The target is a tetratricopeptide repeat-containing protein from Bacillaceae.

Target sequence: MDYIREQIQTLGQYTYFDEQEFLREKVHDREFLQQLMTQVRRELMKTDEDDKRCFLYGTLGNLYRLNEEPEQAIEYLKKGLELADPNSTREVVIMIRLGEAYKYNQQHQKALDQFDLAVLKCLEYEPAYLDFAYQHKGKCLMEMRLYSEAMEAFQGAHAVRKGKKDGELLQSTEHAIEFLKKLNE

Starting binder sequence: MKKKKFREKIREITKEAKKHFSGKELIEVLKKFKKFKDAYYDKKKKKKKKKNEREPDVPFDDYFDDDFSEEFLISILEQLLKELEKKK

Computed backbone of the complex, before any changes:
């Protein structure tokens, strides 16, 4: 478990945001990604605790999305969601990841529905992830060419991220806003 | 943000919100906000006592940073009011 968490923390070194695909997250070291997926699958086979399985399903689902296997991602994220405590942090995180998996699978309306639900859950129970829900909603709307609604979502993410004092997250949203402005030109 | 400026900002936002929302609507929003504010201060105490607890899962394109501030609480109140306005 600790080794897997350490590897996840370095995953950003192996990914980038593709401006030719609406800032979709892409991997440039697929070998690293696939080695990590193998280790997560092995750990999942070794544990029967619902809490650990919930985490591993959420992790594995997100890795399948990055590996361009969004149908498998959806399957594992749904399993993770079944195990998540209702109205918990983990439920919200898996909802956001499931929305991303739907979007990568070209199911944009299902993705948007999932992000809208995540926003509601954040506003009701878990505000810590509200900016992520807005950010990914904005990216989804941008792919749907609903630019006015996308801007509103990104501005919501921006407002929340200013309060978090995380410059990297804030800069990511500002980059998305500038990218959207160029699309809408 | 100093506590005095934080409380003053909350009062300012609430006063403006009273121009646009019913008392019942506003009470509901303020109850949710109070829950988040109380949870924030409780986490702040625990964070000093109990460092490096395991983080929840986060989306890969952004890292979660749980160093919340009173500015974060203000932004949450503003978003709650924005979402209430959309229901109208």
């Amino acid at each position: 478990m600790d080794y897997i968490r350490e590897q996840i923390q370095t995953l950003g070194q192996y990914t980038y945001f593709d401006e030719q695909e609406f800032l979709r997250e892409k991997v440039h070291d697929r070998e690293f990604l696939q080695q990590l997926m193998t280790q997560v699958r092995r750990e999942l086979m070794k544990t029967d605790e619902d809490d650990k399985r919930c985490f591993l399903y959420g992790t594995l689902g997100n890795l399948y999305r990055l590996n361009e296997e969004p149908e498998q991602a959806i399957e594992y994220l749904k399993k993770g969601l079944e195990l998540a405590d209702p109205n918990s942090t983990r439920e919200v995180v898996i909802m956001i990841r499931l929305g991303e998996a739907y979007k990568y699978n070209q199911q944009h309306q299902k993705a948007l529905d999932q992000f809208d639900l995540a926003v509601l859950k954040c506003l009701e129970y878990e505000p810590a992830y509200l900016d992520f829900a807005y950010q990914h909603k904005g990216k989804c709307l941008m792919e749907m060419r609903l630019y006015s609604e996308a801007m509103e979502a990104f501005q919501g993410a921006h407002a929340v991220r200013k309060g978090k004092k995380d410059g990297e997250l804030l800069q990511s949203t500002e980059h998305a806003i500038e990218f959207l402005k160029k699309l809408n030109e | 943000m100093k506590k005095k400026k934080f409380r003053e900002k909350i009062r300012e936002i609430t006063k403006e919100a009273k121009k646009h929302f019913s008392g019942k609507e506003l009470i509901e929003v303020l109850k949710k906000f109070k829950k988040f504010k109380d949870a924030y201060y409780d986490k702040k105490k625990k964070k000093k006592k109990k460092k490096n607890e395991r983080e929840p899962d986060v989306p890969f394109d952004d890292y979660f940073d749980d160093d919340f501030s009173e500015e974060f609480l203000i932004s949450i109140l503003e978003q709650l009011l924005k979402e209430l306005e959309k229901k109208k």

All structures and effects on binding described here are computed by a model, not measured.

## Trial 1: Loop position 65

What happens when p.Asp65Pro puts a proline into the binder's loop?

Result: The variant ranks better than the starting design and becomes the template, on which further replacements are made. Asp65 only grazes target Lys165, whereas proline rests against target Lys164. The pose shifts, bringing binder Val58 onto target Ile96 and binder Phe60 onto target Arg5, while binder Phe68 leaves target Ala128. Proline restricts the backbone, so it may hold the loop in a useful shape.

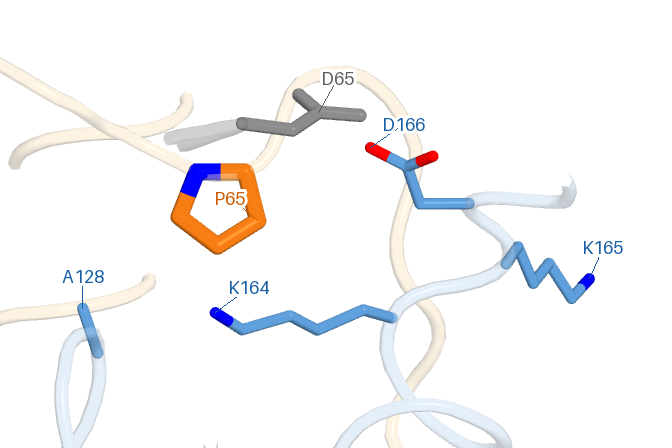
The p.Asp65Pro site near target Lys164 and Lys165, with the old side chain gray, the new one orange and target residues blue. Throughout, dashed lines are the polar contacts of just the one model drawn; the text follows the consensus of the predictions, so the two can differ.

## Trial 2: Two helices

How does the binder respond to p.Phe36Gly, p.Glu53Asn, p.Ser75Leu and p.Ile76Glu together?

Result: It scores far below the template, and the model cannot place it reliably. In the template, Phe36 of the binder's second helix covers target Leu123, Glu124, Tyr125 and Pro127, and Ile76 of the third helix meets target Pro127 and Val160. Binder Glu53 and Ser75 make only glancing contact. Removing the ring and putting a charge against nonpolar residues are plausible causes, though neither is isolated.

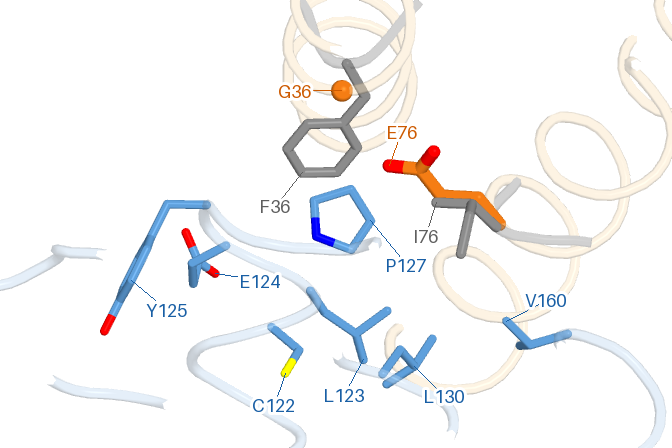
The p.Phe36Gly and p.Ile76Glu sites, laid onto the template's pose, with target Leu123, Pro127 and Val160.

## Trial 3: Methionine at 36

What does p.Phe36Met, a flexible nonpolar chain in place of a ring, do to the binder?

Result: The calculation disfavors it, and the template stays. Of the target stretch that phenylalanine covers, methionine keeps only Pro127. Binder Lys43 gains a salt bridge to target Glu126, but binder Lys32 loses its bridge to target Glu124. Being hydrophobic seems insufficient here without a broad, flat face.

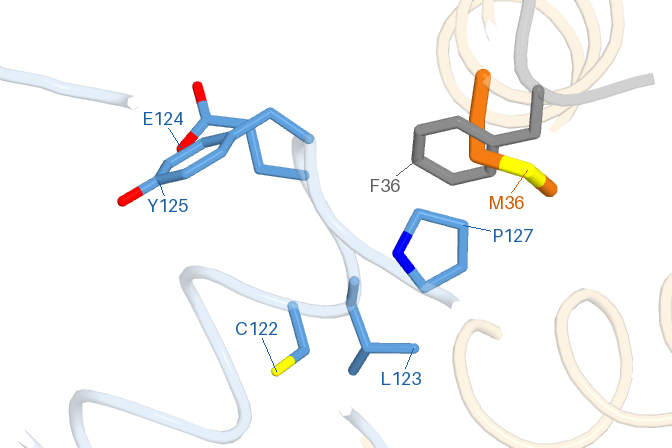
The p.Phe36Met site with target Leu123, Glu124, Tyr125 and Pro127.

## Trial 4: Asparagine at 36

And what of a small polar side chain at the same binder position, p.Asn being introduced by p.Phe36Asn?

Result: This variant is predicted to bind far worse than the template. Asparagine also reaches only target Pro127, and binder Phe60 comes away from target Arg5. The amide offers less nonpolar surface than methionine, which may explain the larger drop.

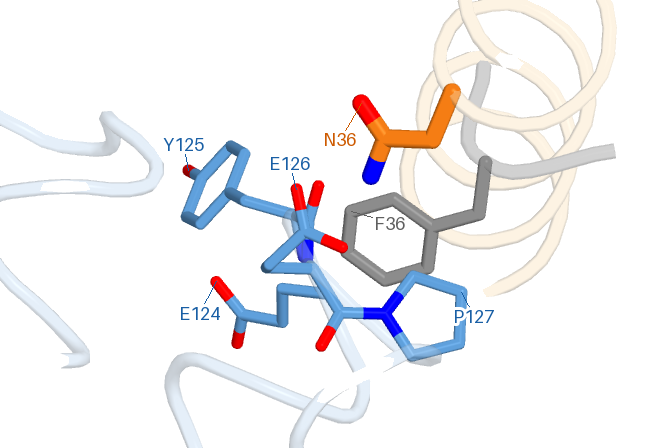
The p.Phe36Asn site near target Tyr125 and Pro127, with the old binder laid onto the new pose.

## Trial 5: Loop and third helix

Where do p.Pro59Leu in the binder's loop and p.Leu80Met and p.Lys87Arg in its third helix lead?

Result: The calculation favors the combination, which becomes the template. The local contacts hardly explain why. Pro59 lies against target Tyr129 and Phe132, yet leucine finds no lasting partner. Methionine touches target Leu123 more lightly than Leu80 does, and Arg87 just reaches target Leu120. Elsewhere, binder Glu83 gains packing on target Val119, and binder Asp57 no longer sits near target Glu25 and Glu100, which may relieve repulsion.

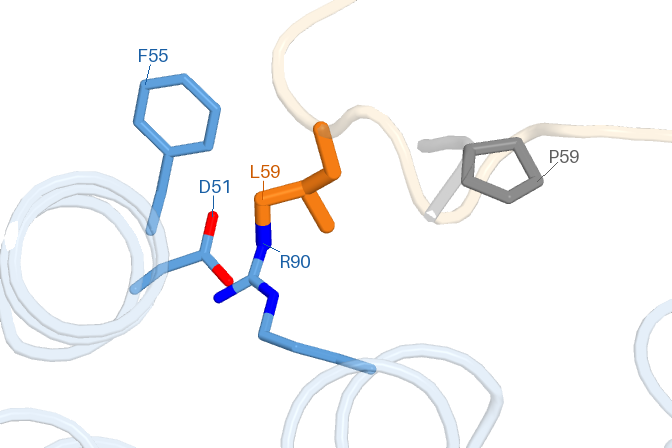
The p.Pro59Leu site with target Asp51, Phe55 and Arg90, the old binder laid onto the new pose.

## Trial 6: Positions 61 and 79

What follows from pairing p.Asp61Ser in the binder's loop with p.Gln79Leu in its third helix?

Result: The pair ranks far worse than the template. Asp61 forms a salt bridge with target Arg90 that uncharged serine cannot keep. Gln79 packs against target Leu130 and Tyr134 and hydrogen-bonds to the latter, while leucine retains only the Tyr134 packing. The pose moves, and binder Tyr40 loses its hydrogen bonds to target Glu126 and the Ala128 backbone. Either replacement could be responsible.

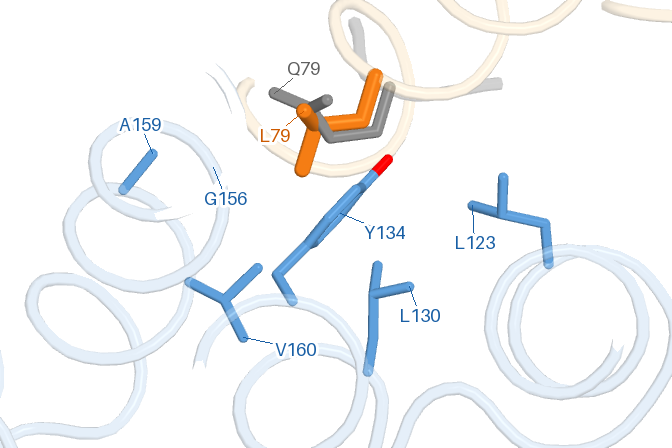
The p.Gln79Leu site with target Leu130, Tyr134 and Val160.

## Trial 7: Tyrosine at 79

How does the binder fare with p.Gln79Tyr alone?

Result: It scores far below the template, with no dependable pose. Tyrosine can both pack and hydrogen-bond, as glutamine does here, but it is larger and more rigid. The space beside target Leu130 and Tyr134 may be too tight for a ring.

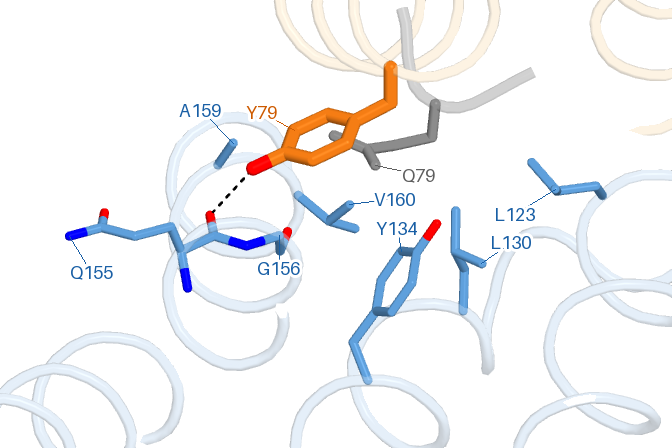
The p.Gln79Tyr site with target Leu130, Tyr134 and Gly156.

## Trial 8: Positions 57 and 79

What if p.Gln79Leu is paired with p.Asp57Gly in the binder's loop?

Result: The variant ranks about level with the template, which stays. Leucine gives up the hydrogen bond but packs against both target Leu130 and Tyr134. Asp57 has no stable partner, and glycine only brushes target Arg5. Since Leu79 is tolerated here, suspicion for trial 6 falls more on the loss of binder Asp61.

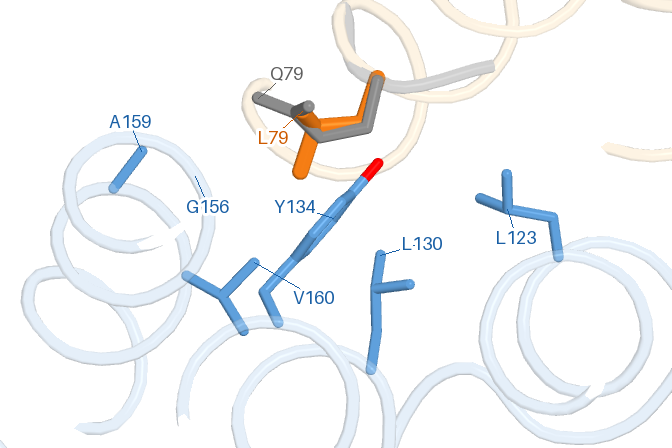
The p.Gln79Leu site with target Leu123, Leu130 and Tyr134.

## Trial 9: Positions 63 and 76

What comes of a larger ring in the binder's loop, p.Tyr63Trp, with a shorter chain in its third helix, p.Ile76Val?

Result: The calculation disfavors the pair. Tyr63 nestles among target Ala128, Tyr129, Phe132 and Lys164, hydrogen-bonding to Lys164 and, through its backbone, to Tyr129. Tryptophan keeps only the Tyr129 packing. Valine holds target Pro127 but loses Leu130 and Val160, and the pose shifts. Both original side chains appear to fit more closely.

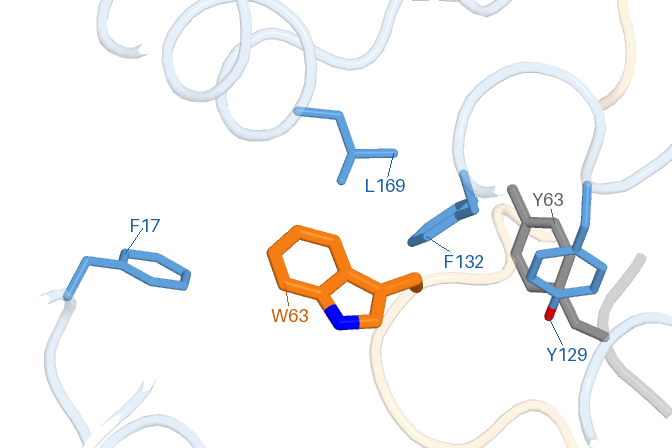
The p.Tyr63Trp site with target Tyr129 and Phe132, the old binder laid onto the new pose.

## Trial 10: Second helix and loop

What is the effect on the binder of p.Lys32Thr, p.Phe36His and p.Val58Gly?

Result: Predicted binding is about the same, and the template is kept. Histidine packs against target Tyr125 and Pro127 and hydrogen-bonds to the target's Leu123 backbone, suggesting that another flat ring can serve at 36. Thr32 still touches target Glu124, without the salt bridge, and Gly58 grazes target Arg5 and Phe55. In the shifted pose, binder Tyr40 loses contacts, while binder Lys35 gains a hydrogen bond to the target's Glu124 backbone.

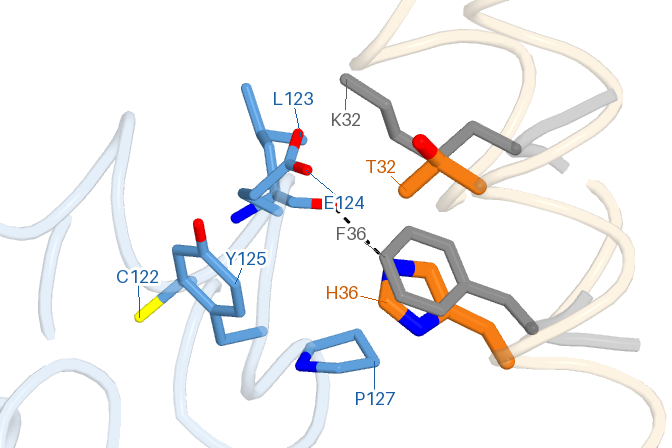
The p.Phe36His and p.Lys32Thr sites with target Leu123, Glu124, Tyr125 and Pro127.

## Trial 11: Positions 32, 40 and 75

How do p.Lys32Ser, p.Tyr40Thr and p.Ser75Lys play out in the binder's helices?

Result: Together they rank far worse than the template, and no reliable complex emerges. In the template, Tyr40 lies on target Pro127 and Ala128 and hydrogen-bonds to Glu126 and the Ala128 backbone. Threonine is probably too short for this, and lysine may be too long where Ser75 meets target Val160. Losing the Lys32 salt bridge seems less important, given trial 10.

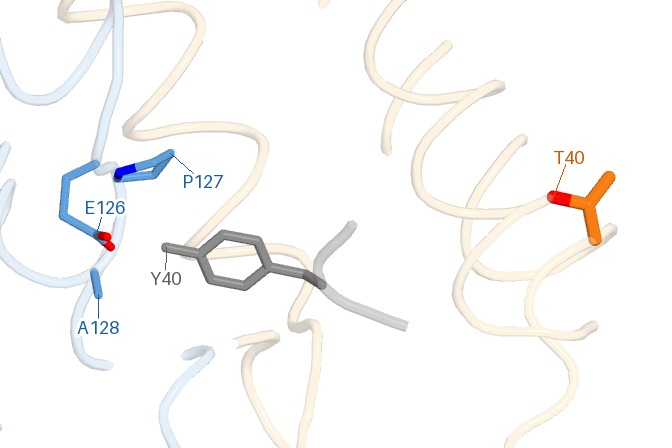
The p.Tyr40Thr site, laid onto the template's pose, with target Glu126, Pro127 and Ala128.

## Trial 12: Aromatic side chains

What happens to the binder under p.Tyr40Phe, p.Tyr63Glu and p.Gln79Phe?

Result: The calculation strongly disfavors the set and cannot settle on a pose. Phe40 lacks the hydroxyl that could bond to target Glu126, Glu63 lacks the ring that meets target Tyr129 and Phe132, and Phe79 puts a ring where tyrosine fares badly. Any of these could account for the drop.

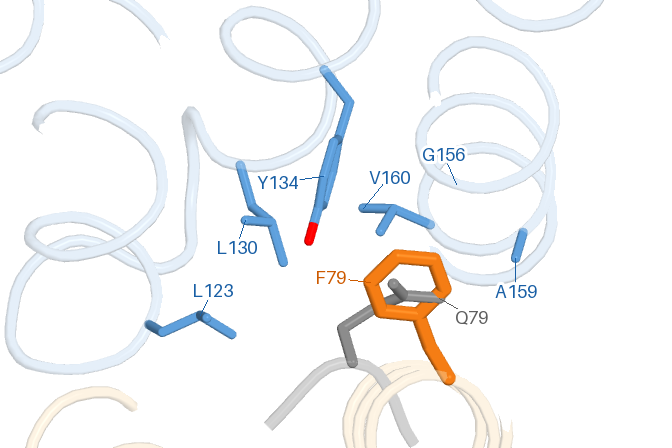
The p.Gln79Phe site with target Leu130, Tyr134 and Gly156.

## Trial 13: Charged side chains

How does the binder take p.Lys43Asp, p.Asp61Glu, p.Ser75Lys and p.Gln79Glu?

Result: It is predicted to bind far worse than the template, and its placement is uncertain. Asp43 would put a negative charge near target Glu126, and Glu61 lengthens the side chain that pairs with target Arg90. Lys75 and Glu79 would bring charges against target Val160 and Leu130. Burying charge is generally costly, but these effects cannot be separated.

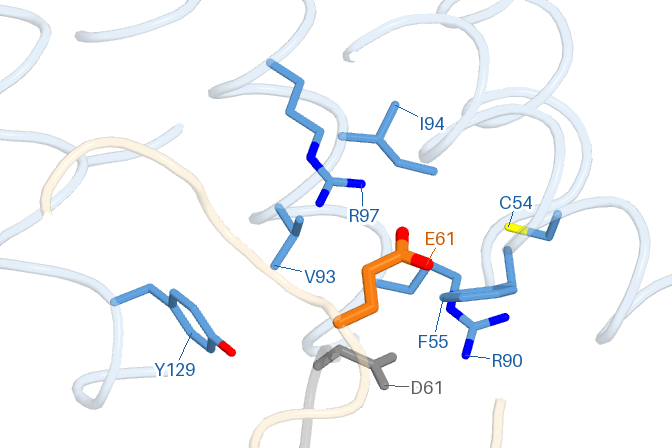
The p.Asp61Glu site with target Phe55, Arg90 and Arg97.

## Trial 14: Loop position 68

What does p.Phe68Leu change in the binder's loop?

Result: The variant scores below the template. Phe68 only skims target Gly163 and Lys164, and leucine makes no persistent contact, so the local difference explains little. Binder Tyr40, however, loses its contacts with target Glu126, Pro127 and Ala128. The ring may support the binder's own shape.

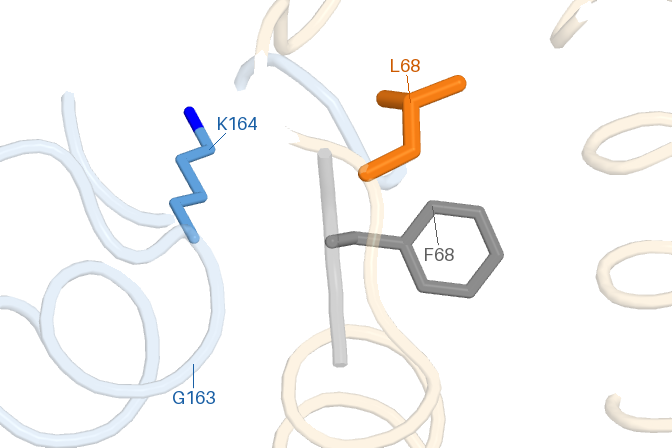
The p.Phe68Leu site with target Gly163 and Lys164.

## Trial 15: Positions 32, 67, 72 and 79

Where does the binder stand after p.Lys32Asn, p.Asp67Thr, p.Phe72Trp and p.Gln79Leu?

Result: It ranks worse than the template. Phe72, in the third helix, sits among target Pro127, Val160, Gly163 and Lys164, and the bulkier tryptophan loses Val160. Asn32 drops the bridge to target Glu124, Thr67 loosens the contact with target Lys165, and binder Tyr40 again loses contacts. Leu79 packs as in trial 8. Tryptophan is a reasonable suspect, though it is not tested alone.

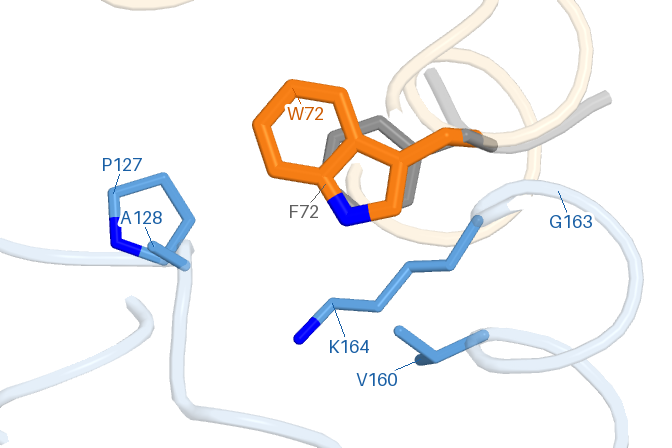
The p.Phe72Trp site with target Pro127, Val160, Gly163 and Lys164.

## Trial 16: Positions 40 and 58

What do p.Tyr40Val in the binder's second helix and p.Val58Glu in its loop produce?

Result: The pair scores far below the template. Valine keeps none of Tyr40's contacts, and binder Phe36 also lifts off target Leu123, Glu124 and Tyr125. Binder position 58 has no regular partner before or after. This points toward position 40, whose ring may help seat the whole helix.

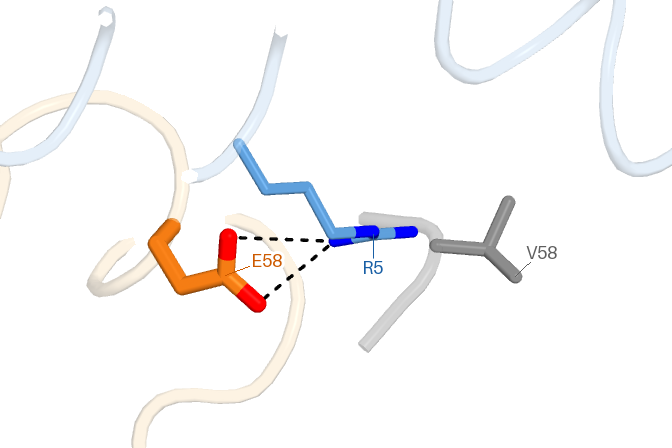
The p.Val58Glu site near target Arg5, with the old binder laid onto the new pose.

## Trial 17: Positions 32, 67, 75 and 79

How do p.Lys32Thr, p.Asp67Asn, p.Ser75Ala and p.Gln79Leu combine in the binder?

Result: The variant is predicted to bind better and becomes the template. Ala75 meets target Ala159, where serine meets Val160, and Leu79 now reaches target Gly156 as well as Leu130 and Tyr134. Binder Lys82 gains a salt bridge to target Glu152, while Thr32 and Asn67 touch the target only lightly. Compact nonpolar side chains may let the third helix sit more snugly, but no single replacement can take the credit.

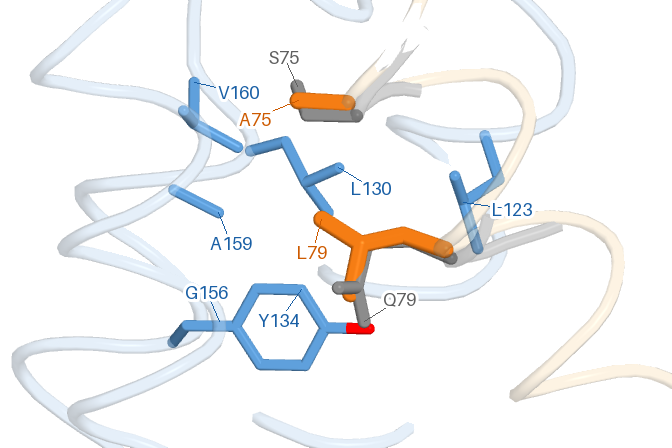
The p.Gln79Leu and p.Ser75Ala sites with target Leu130, Tyr134, Gly156 and Ala159.

## Trial 18: Positions 43 and 57

What results from p.Lys43Arg in the binder's second helix and p.Asp57Gly in its loop?

Result: The calculation favors the pair, and both are kept. Neither old residue has a consistent partner. Arg43 forms a salt bridge with target Glu126, and the Gly57 backbone hydrogen-bonds to target Glu25 and Asn62. Binder Glu71 also pairs with target Lys165. Arginine's reach and glycine's lack of charge both suit these acidic neighbors, although glycine brings no net gain in trial 8.

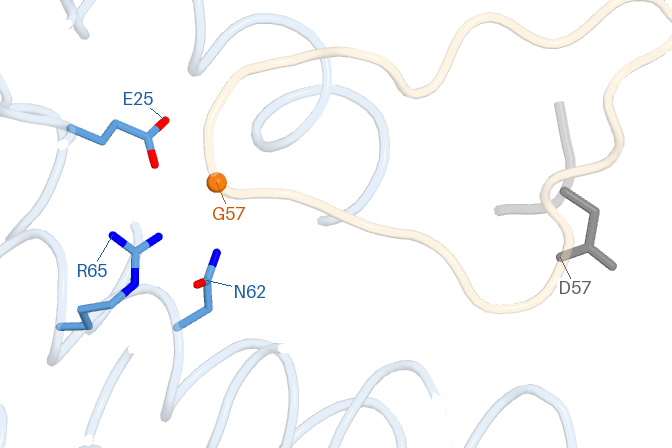
The p.Asp57Gly site with target Glu25, Asn62 and Arg65, the old binder laid onto the new pose.

## What the target wants

The best design carries the replacements of trials 1, 5, 17 and 18. It ranks far better than the start, and its interface is predicted with confidence.

Final binder sequence: MKKKKFREKIREITKEAKKHFSGKELIEVLKTFKKFKDAYYDRKKKKKKKKNEREPGVLFDDYFPDNFSEEFLIAILELMLKELEKRK

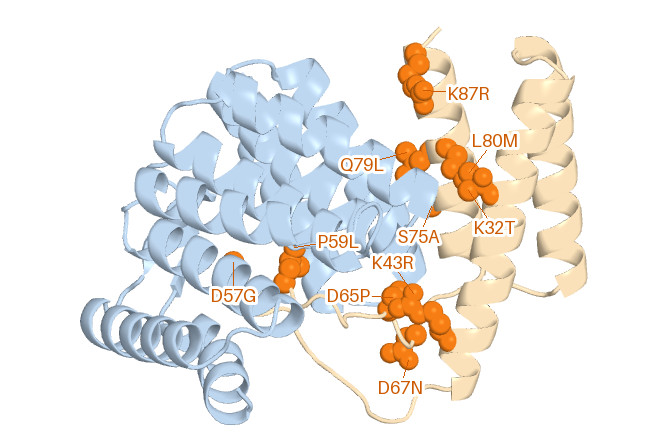
The whole final complex, with the target pale blue, the binder pale orange and side chains that differ from the start as orange spheres.

On the binder's second helix, the predictions favor a flat ring at 36 across target Leu123 to Pro127, tyrosine at 40 against target Glu126 and Ala128, and arginine at 43 facing target Glu126.

In the loop, they favor proline at 65 and keeping Asp61 opposite target Arg90, Tyr63 beside target Tyr129 and Phe132, and Phe68 as a likely support. In the final model, binder Leu59 also packs against target Val93, Ile96 and Phe132, and binder Phe60 against target Arg5, Ile8 and Phe55.

Along the third helix, they favor closely fitted nonpolar residues, namely Phe72, Ala75, Ile76 and Leu79, against target Pro127, Leu130, Ala159 and Val160. Salt bridges flank this patch, from binder Glu71 to target Lys165 and from binder Lys82 and Lys86 to target Glu152.

The clearest things to avoid, by the calculation, are methionine or asparagine at binder position 36, leucine at 68 and tyrosine at 79. Combined replacements also argue, less firmly, against losing Tyr40 or Asp61, tryptophan at 63 or 72, and charges at 75, 76 or 79.